# A minibinder against chloroplastic translation initiation factor IF-2

The target was chloroplastic translation initiation factor IF-2 from Mesangiospermae, possibly a single domain of it.

Target sequence: MEGLLELAEEEVPLGSVKVRAVFSSGSGKAAGCMVTTGKVVQDCNVRVIRKGKEVYVGTLDSLRRVKETVKEVGAGLECGIGVDDFDEWEEGDIIEAFNTVKKARTLEEASATVTAALKDAGVQV

Starting binder sequence: NHLSPAERRALRERMLREAKRRLRAMPHVSEDDLRIYFMMLENPLDDTDDVEEFADFVAQVLRKAAQ

Folding the sequences together gives this model.
Amino acid sequence: MEGLLELAEEEVPLGSVKVRAVFSSGSGKAAGCMVTTGKVVQDCNVRVIRKGKEVYVGTLDSLRRVKETVKEVGAGLECGIGVDDFDEWEEGDIIEAFNTVKKARTLEEASATVTAALKDAGVQV
Amino acid sequence: NHLSPAERRALRERMLREAKRRLRAMPHVSEDDLRIYFMMLENPLDDTDDVEEFADFVAQVLRKAAQ
Repeated sequence: MEGLLELAEEEVPLGSVKVRAVFSSGSGKAAGCMVTTGKVVQDCNVRVIRKGKEVYVGTLDSLRRVKETVKEVGAGLECGIGVDDFDEWEEGDIIEAFNTVKKARTLEEASATVTAALKDAGVQV
Repeated sequence: NHLSPAERRALRERMLREAKRRLRAMPHVSEDDLRIYFMMLENPLDDTDDVEEFADFVAQVLRKAAQ
């Protein structure tokens, strides 16, 4: 039995961010943000919530503070945020940061996953 | 455009210092928003040496803050 197959994906909440200001910069928009709870980290997943609705979900592309790219920003700190294929920021947007983890399941869970995959492929387990 | 790269950087730095001075003088701007504006001015999304584009960005920030 080789390694683990496609594993369960779990969302791990990291933090919440509020877009406080939006400016035009070059061909796009720049969002000035404040982390309100938890933290935001480079390469995390983000959701953008506007008026209670999800308008974007994807991956954080850039995370910046004063004159530098940073790996994480905690609550009460300001940051600039960019995400993949989205720049239509509006003031008041809420960014929910999370990770998606593909962790090795318990031995029992991993065994069940492999058994199911083998059955799907027509292999007697 | 006749400015050298060094002259462009110096002009940007003067505009940045003046923008910060004006923002600090605005009594209605919260400390949190002031920190955001400073961060945006010091780390623009497009890291360009174009002083005209930077001046336009500064004007946007000052106009927003004045509201």

All structures and binding effects described here were predicted by a model, and none is an experimental finding.

## Helix 2 and its neighbors on helix 3

As a variant of the starting design, the first incumbent, N43L was predicted to be a much weaker binder. Asn43, on the binder's helix 2, had rested against the target's Arg64 and Lys67 and hydrogen-bonded to the backbone of Arg65. With leucine there, the model found no reliable placement for the binder. Leucine is similar in size but has no polar group, which suggests that the amide's hydrogen bond was an important anchor.

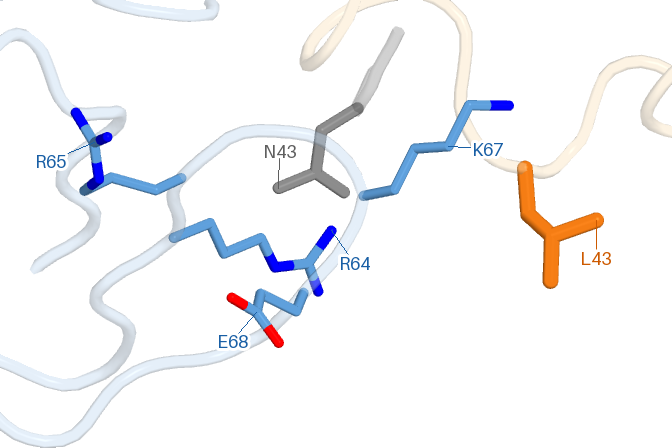
N43L, laid onto the earlier design's pose, near target Arg64, Arg65, Lys67 and Glu68; in all close-ups the old side chain is gray, the new one orange and the target's residues blue. Throughout, dashed lines are the polar contacts of just the one model drawn; the text goes by what most predictions agree on, which may be fewer bonds.

Introducing Y37K was expected to lower binding, and the mutant was set aside. Tyr37, on helix 2, had lain against the target's Phe23, which the lysine only grazed. The binder's Lys64 also traded its salt bridge with target Glu91 for a hydrogen bond to the backbone of Val22. A slender, charged side chain was probably a poor substitute for a ring beside the phenylalanine.

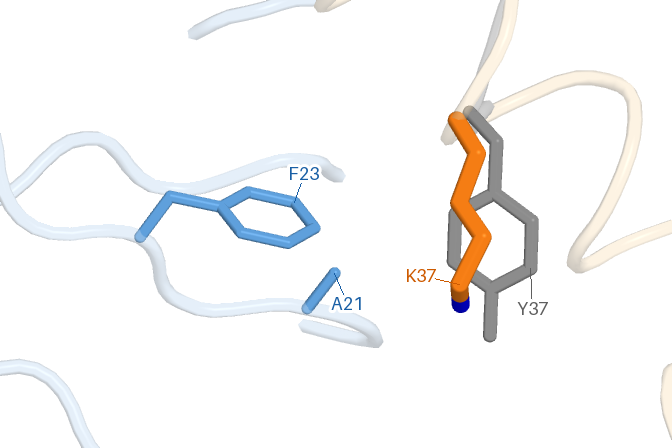
Y37K beside target Ala21 and Phe23.

D32L seemed, in the model, to leave affinity intact, so the incumbent stayed. Asp32, early in helix 2, had touched the target's Met34. Leucine reached both Met34 and Arg20, but the binder's Ile36 lost its own contact with Met34. The added nonpolar surface may simply have redistributed the packing.

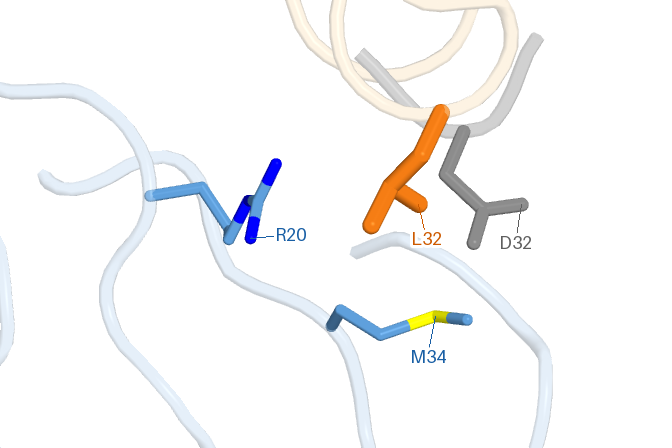
D32L beside target Arg20 and Met34.

Introduced into this binder, Q60F was a predicted setback for binding. Gln60, on helix 3, had sat against the target's Phe23 and Ser24 and hydrogen-bonded to the Ser24 backbone. The mutant could not be placed on the target with any certainty. Although a ring might look like a good partner for Phe23, it could not supply that hydrogen bond, a likely reason for the loss.

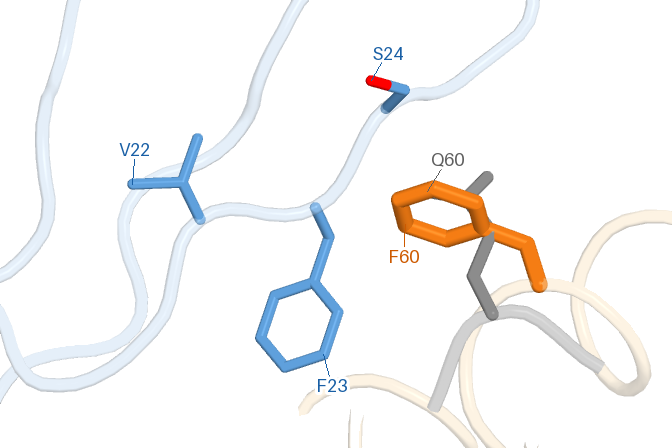
Q60F beside target Val22, Phe23 and Ser24.

For D33E, the model expected binding to hold, and the edit was not kept. Asp33, on helix 2, had formed a salt bridge with the target's Arg20. Glutamate, with the same charge and one more methylene, made no lasting contact. The bridge therefore appeared to contribute little, as is common for ion pairs exposed to water.

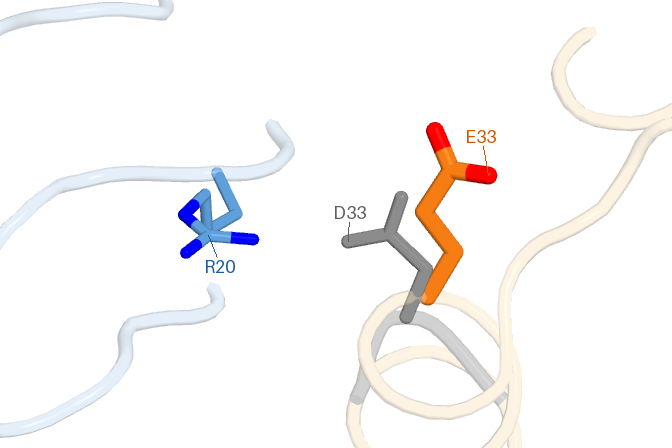
D33E beside target Arg20.

Due to Q60E, the modelled interaction was undermined. Glutamine's contacts with target Phe23 and Ser24 again gave way to an uncertain binding mode. Glutamate has nearly the same shape as glutamine, but its charged carboxylate cannot donate a hydrogen bond. This pointed to the neutral amide as the useful feature at this helix 3 position.

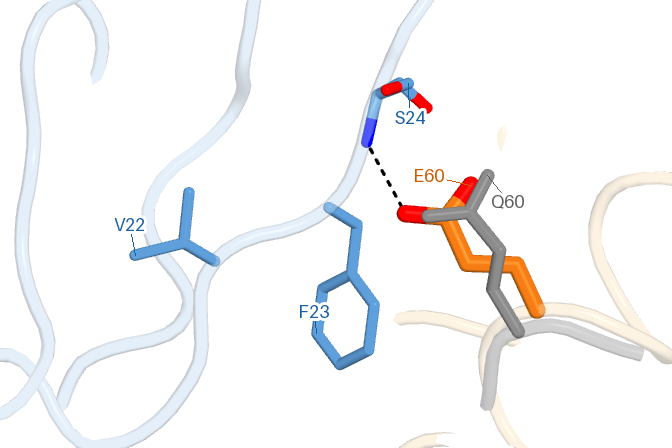
Q60E beside target Val22, Phe23 and Ser24.

As a variant of the incumbent, V61Y was a weaker binder by prediction. Val61, on helix 3, had been one of the side chains surrounding the target's Phe23. With tyrosine, the model did not settle on a dependable complex. The space that suited a compact valine may have been too small for a phenol ring.

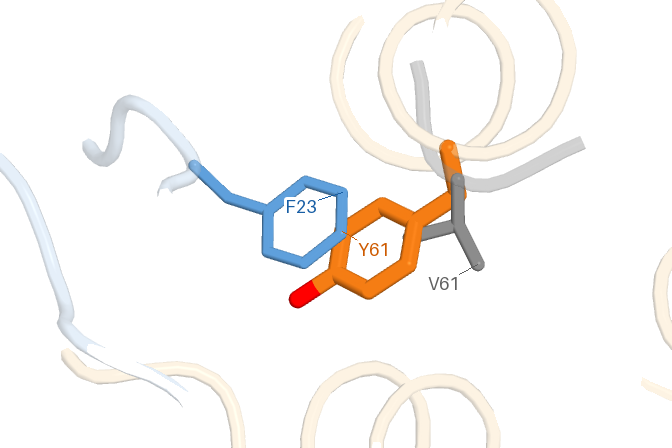
V61Y beside target Phe23.

## Around the target's Phe23 to Gly26

Introducing D46T was predicted to leave binding intact, and the incumbent remained. Asp46, late in helix 2, had touched the target's Gly26 and hydrogen-bonded to its backbone. Threonine only brushed Ser27, while the binder's Glu53 took up a hydrogen bond to the Gly26 backbone. One carboxylate apparently stood in for another.

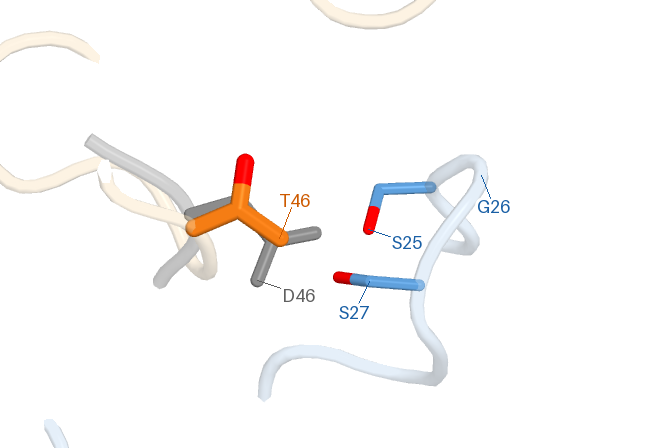
D46T beside target Ser25, Gly26 and Ser27.

L45I also seemed to leave the computed affinity intact and was not adopted. Leu45, on helix 2, had contacted the target's Ala30, and its backbone had hydrogen-bonded to Arg64. Isoleucine kept Ala30 and added Ser25, but the hydrogen bond was absent. Either branched hydrocarbon appeared to serve here.

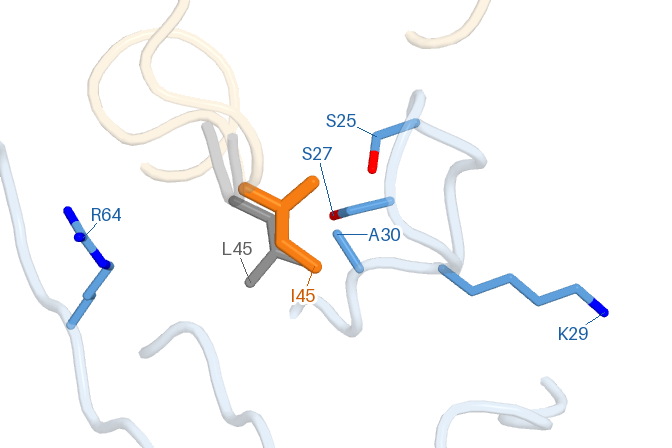
L45I beside target Ser25, Ser27, Lys29, Ala30 and Arg64.

Introduced into this binder, F57M was a predicted improvement for binding, and the mutant became the incumbent. Phe57, on helix 3, had pressed against the target's Phe23, and methionine did the same. Elsewhere, the binder's Glu42 and Asn43 lost contact with target Lys67, and its Leu45 with target Ala30. These changes did not explain the gain, though a flexible methionine may have fitted around Phe23 more easily than a rigid ring.

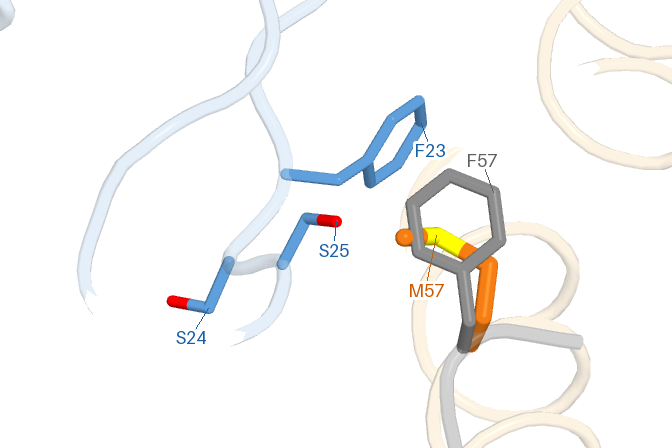
F57M beside target Phe23, Ser24 and Ser25.

## The patch around the target's Glu78

For R35L, the model expected binding to fall relative to the F57M incumbent. Arg35, on helix 2, had lain along the target's Glu78, formed a salt bridge with it and hydrogen-bonded to the backbone of Gly76. Leucine still touched Glu78 but made neither polar bond. The charged guanidinium group thus seemed to provide something that packing alone could not.

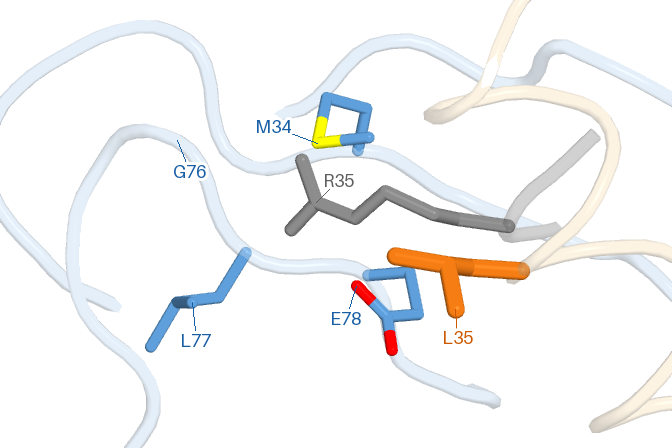
R35L beside target Met34, Gly76, Leu77 and Glu78.

Due to M39K, the predicted interaction was severely undermined. Met39, in the middle of helix 2, had nestled against the target's Val66, Glu78 and Cys79. The lysine mutant had no trustworthy bound position. Despite the nearby glutamate, the site probably needed a nonpolar occupant, since burying a lysine means stripping water from its charge.

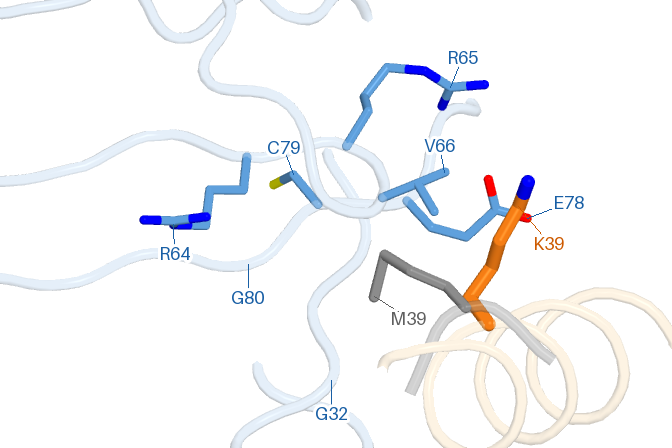
M39K beside target Gly32, Arg64, Arg65, Val66, Glu78, Cys79 and Gly80.

## Beside the target's Ser24 and Ser25

As a variant of the incumbent, Q60Y was computed to be a far weaker binder. On helix 3, tyrosine gave up glutamine's contacts with target Phe23 and Ser24, including the backbone hydrogen bond, and bonded to Glu91 instead. The binder's Lys64 also came away from Phe23. A hydrogen bond to a different partner apparently could not replace the original one.

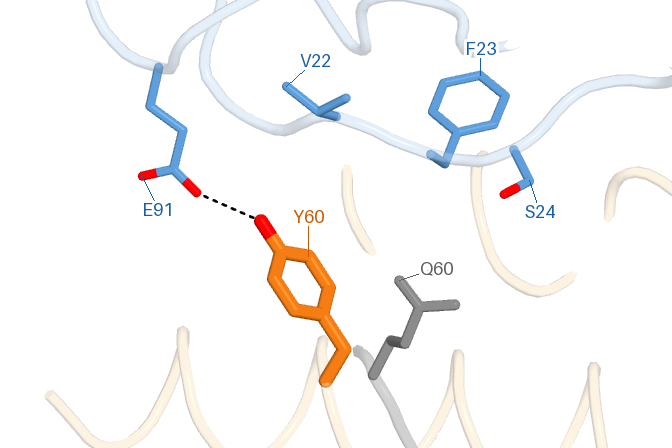
Q60Y beside target Val22, Phe23, Ser24 and Glu91.

Introducing P44E was predicted to raise binding greatly, making F57M+P44E the incumbent. Pro44, on helix 2, had made no persistent target contact in the F57M design, whereas glutamate hydrogen-bonded to the target's Ser25. The binder's Glu42 also gained packing and a salt bridge with target Lys67, and its Asp47 a salt bridge with target Arg64. Removing proline may have freed the backbone to bring these acidic residues toward the basic ones. This single mutant could not separate that effect from the glutamate's own bond.

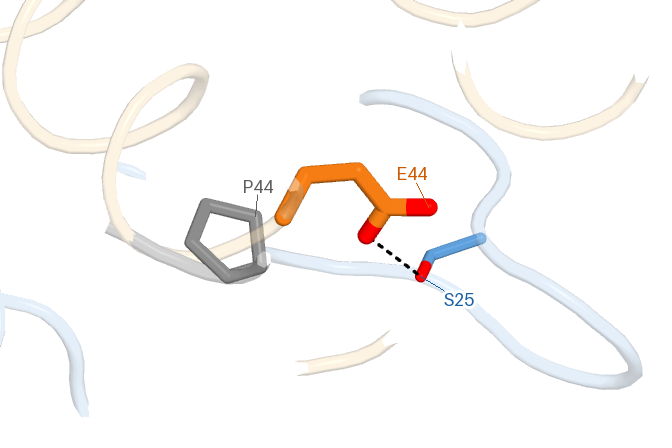
P44E beside target Ser25.

## The binder's loop and helix 1

P27G seemed to leave the predicted affinity of the new incumbent intact and was not kept. Neither proline nor glycine at this binder loop position made steady contact with the target. In contrast to position 44, replacing a proline here made little difference, perhaps because it lay away from the interface.

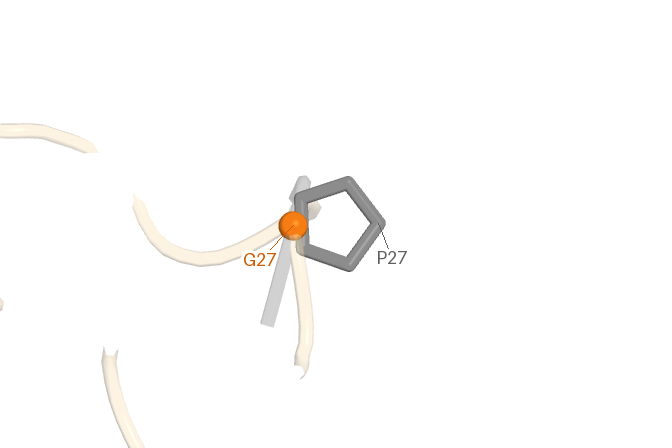
P27G, with no target residue close enough to be drawn.

Introduced into this binder, V29I was a neutral change for modelled binding, and valine stayed. In the same binder loop, neither residue engaged the target consistently, so the extra methylene presumably had no target surface to cover.

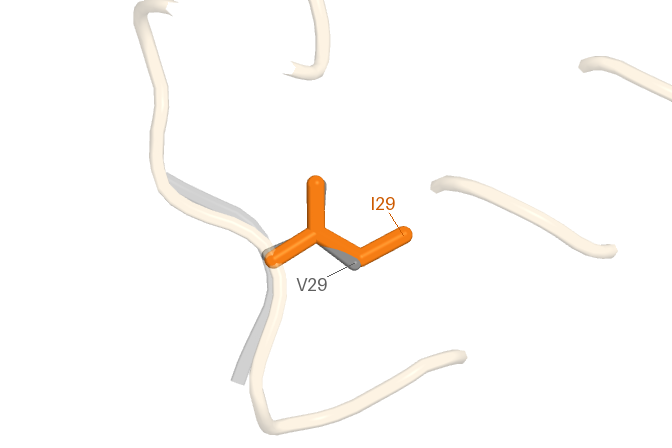
V29I, with no target residue near enough to be drawn.

For R9K, the model expected binding to hold, leaving the incumbent in place. Arg9, on helix 1, had stood close to the target's Lys67, positive charge beside positive charge. Lysine had no regular contact with the target. Any repulsion was probably mild, although an edit that retained the charge was a limited test of it.

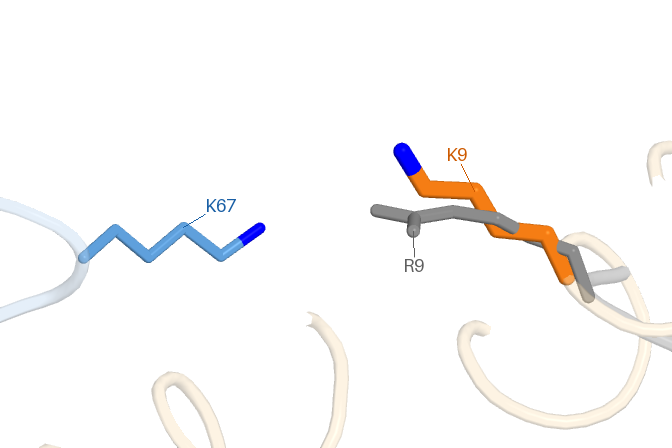
R9K beside target Lys67.

## The target's Phe23 and Lys67

Due to Q60W, the computed interaction was undermined. On helix 3, tryptophan spread over the target's Ala21, Val22 and Phe23 but lost glutamine's hold on Ser24. The binder's Met40 and Lys64 gained contact with target Ala21, while its Tyr37 and Met40 left target Phe23 and its Glu44 lost the bond to target Ser25. The large ring appeared to disturb its neighbors. As with phenylalanine, glutamate and tyrosine, the loss was consistent with a need for glutamine's bond to the Ser24 backbone.

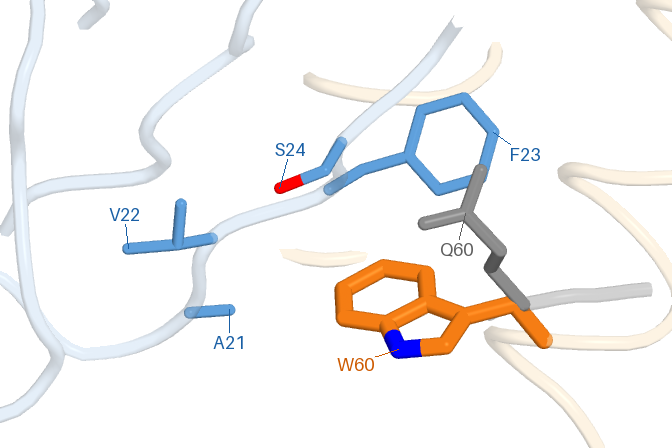
Q60W beside target Ala21, Val22, Phe23 and Ser24.

As a variant of the incumbent, D46M was predicted to be an equally effective binder and was not adopted. In this background, Asp46 on helix 2 had touched the target's Lys67 and formed a salt bridge with it. Methionine kept the contact without the bridge. Together with the earlier threonine mutant, this suggested that position 46 did not require a charge.

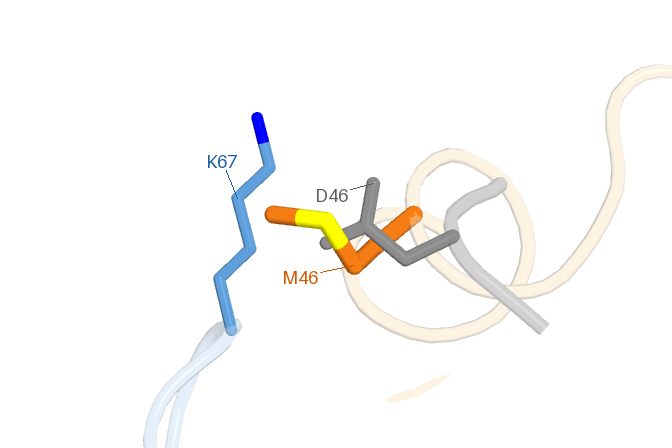
D46M beside target Lys67.

## What the predictions favored

The best design overall was F57M+P44E. It was predicted to bind far better than the starting design, and its interface was modelled with confidence.

Final binder sequence: NHLSPAERRALRERMLREAKRRLRAMPHVSEDDLRIYFMMLENELDDTDDVEEFADMVAQVLRKAAQ

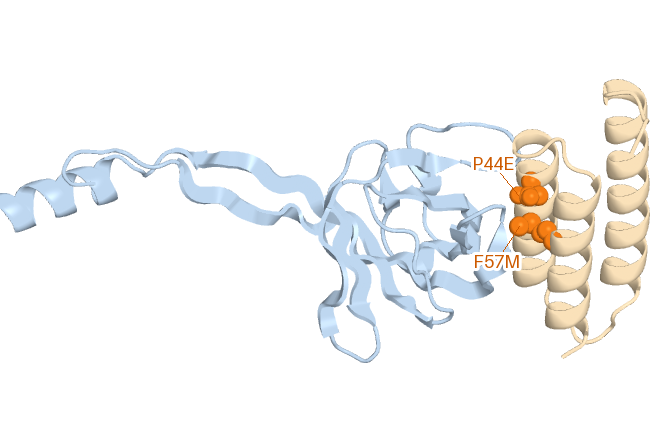
The whole final complex, with the target pale blue, the binder pale orange and the side chains that differ from the start as orange spheres.

The predictions favored a largely nonpolar center. Around the target's Phe23, they preferred the binder's aromatic Tyr37 to lysine, its flexible Met57 to phenylalanine and its compact Val61 to tyrosine. The binder's uncharged Met39 suited the site by target Val66 and Cys79. Its Ile36 and Met40 covered the target strand around Gly32, and its Lys64 joined target Phe23 and Glu91, but these were never edited, so their importance remained untested.

Around that center, the predictions favored specific polar side chains on the binder: amides at Asn43 and Gln60 to bond with the target's backbone, a positive Arg35 opposite target Glu78, and glutamate in place of proline at 44, by target Ser25. The last came with salt bridges to target Arg64 and Lys67. Binder positions 9, 27, 29, 32, 33, 45 and 46 tolerated the edits tried without predicted gain. The changes to avoid, by these predictions, were lysine in the nonpolar center, aromatic rings at 60 or 61, an acid at 60, and leucine in place of the polar anchors at 35 and 43.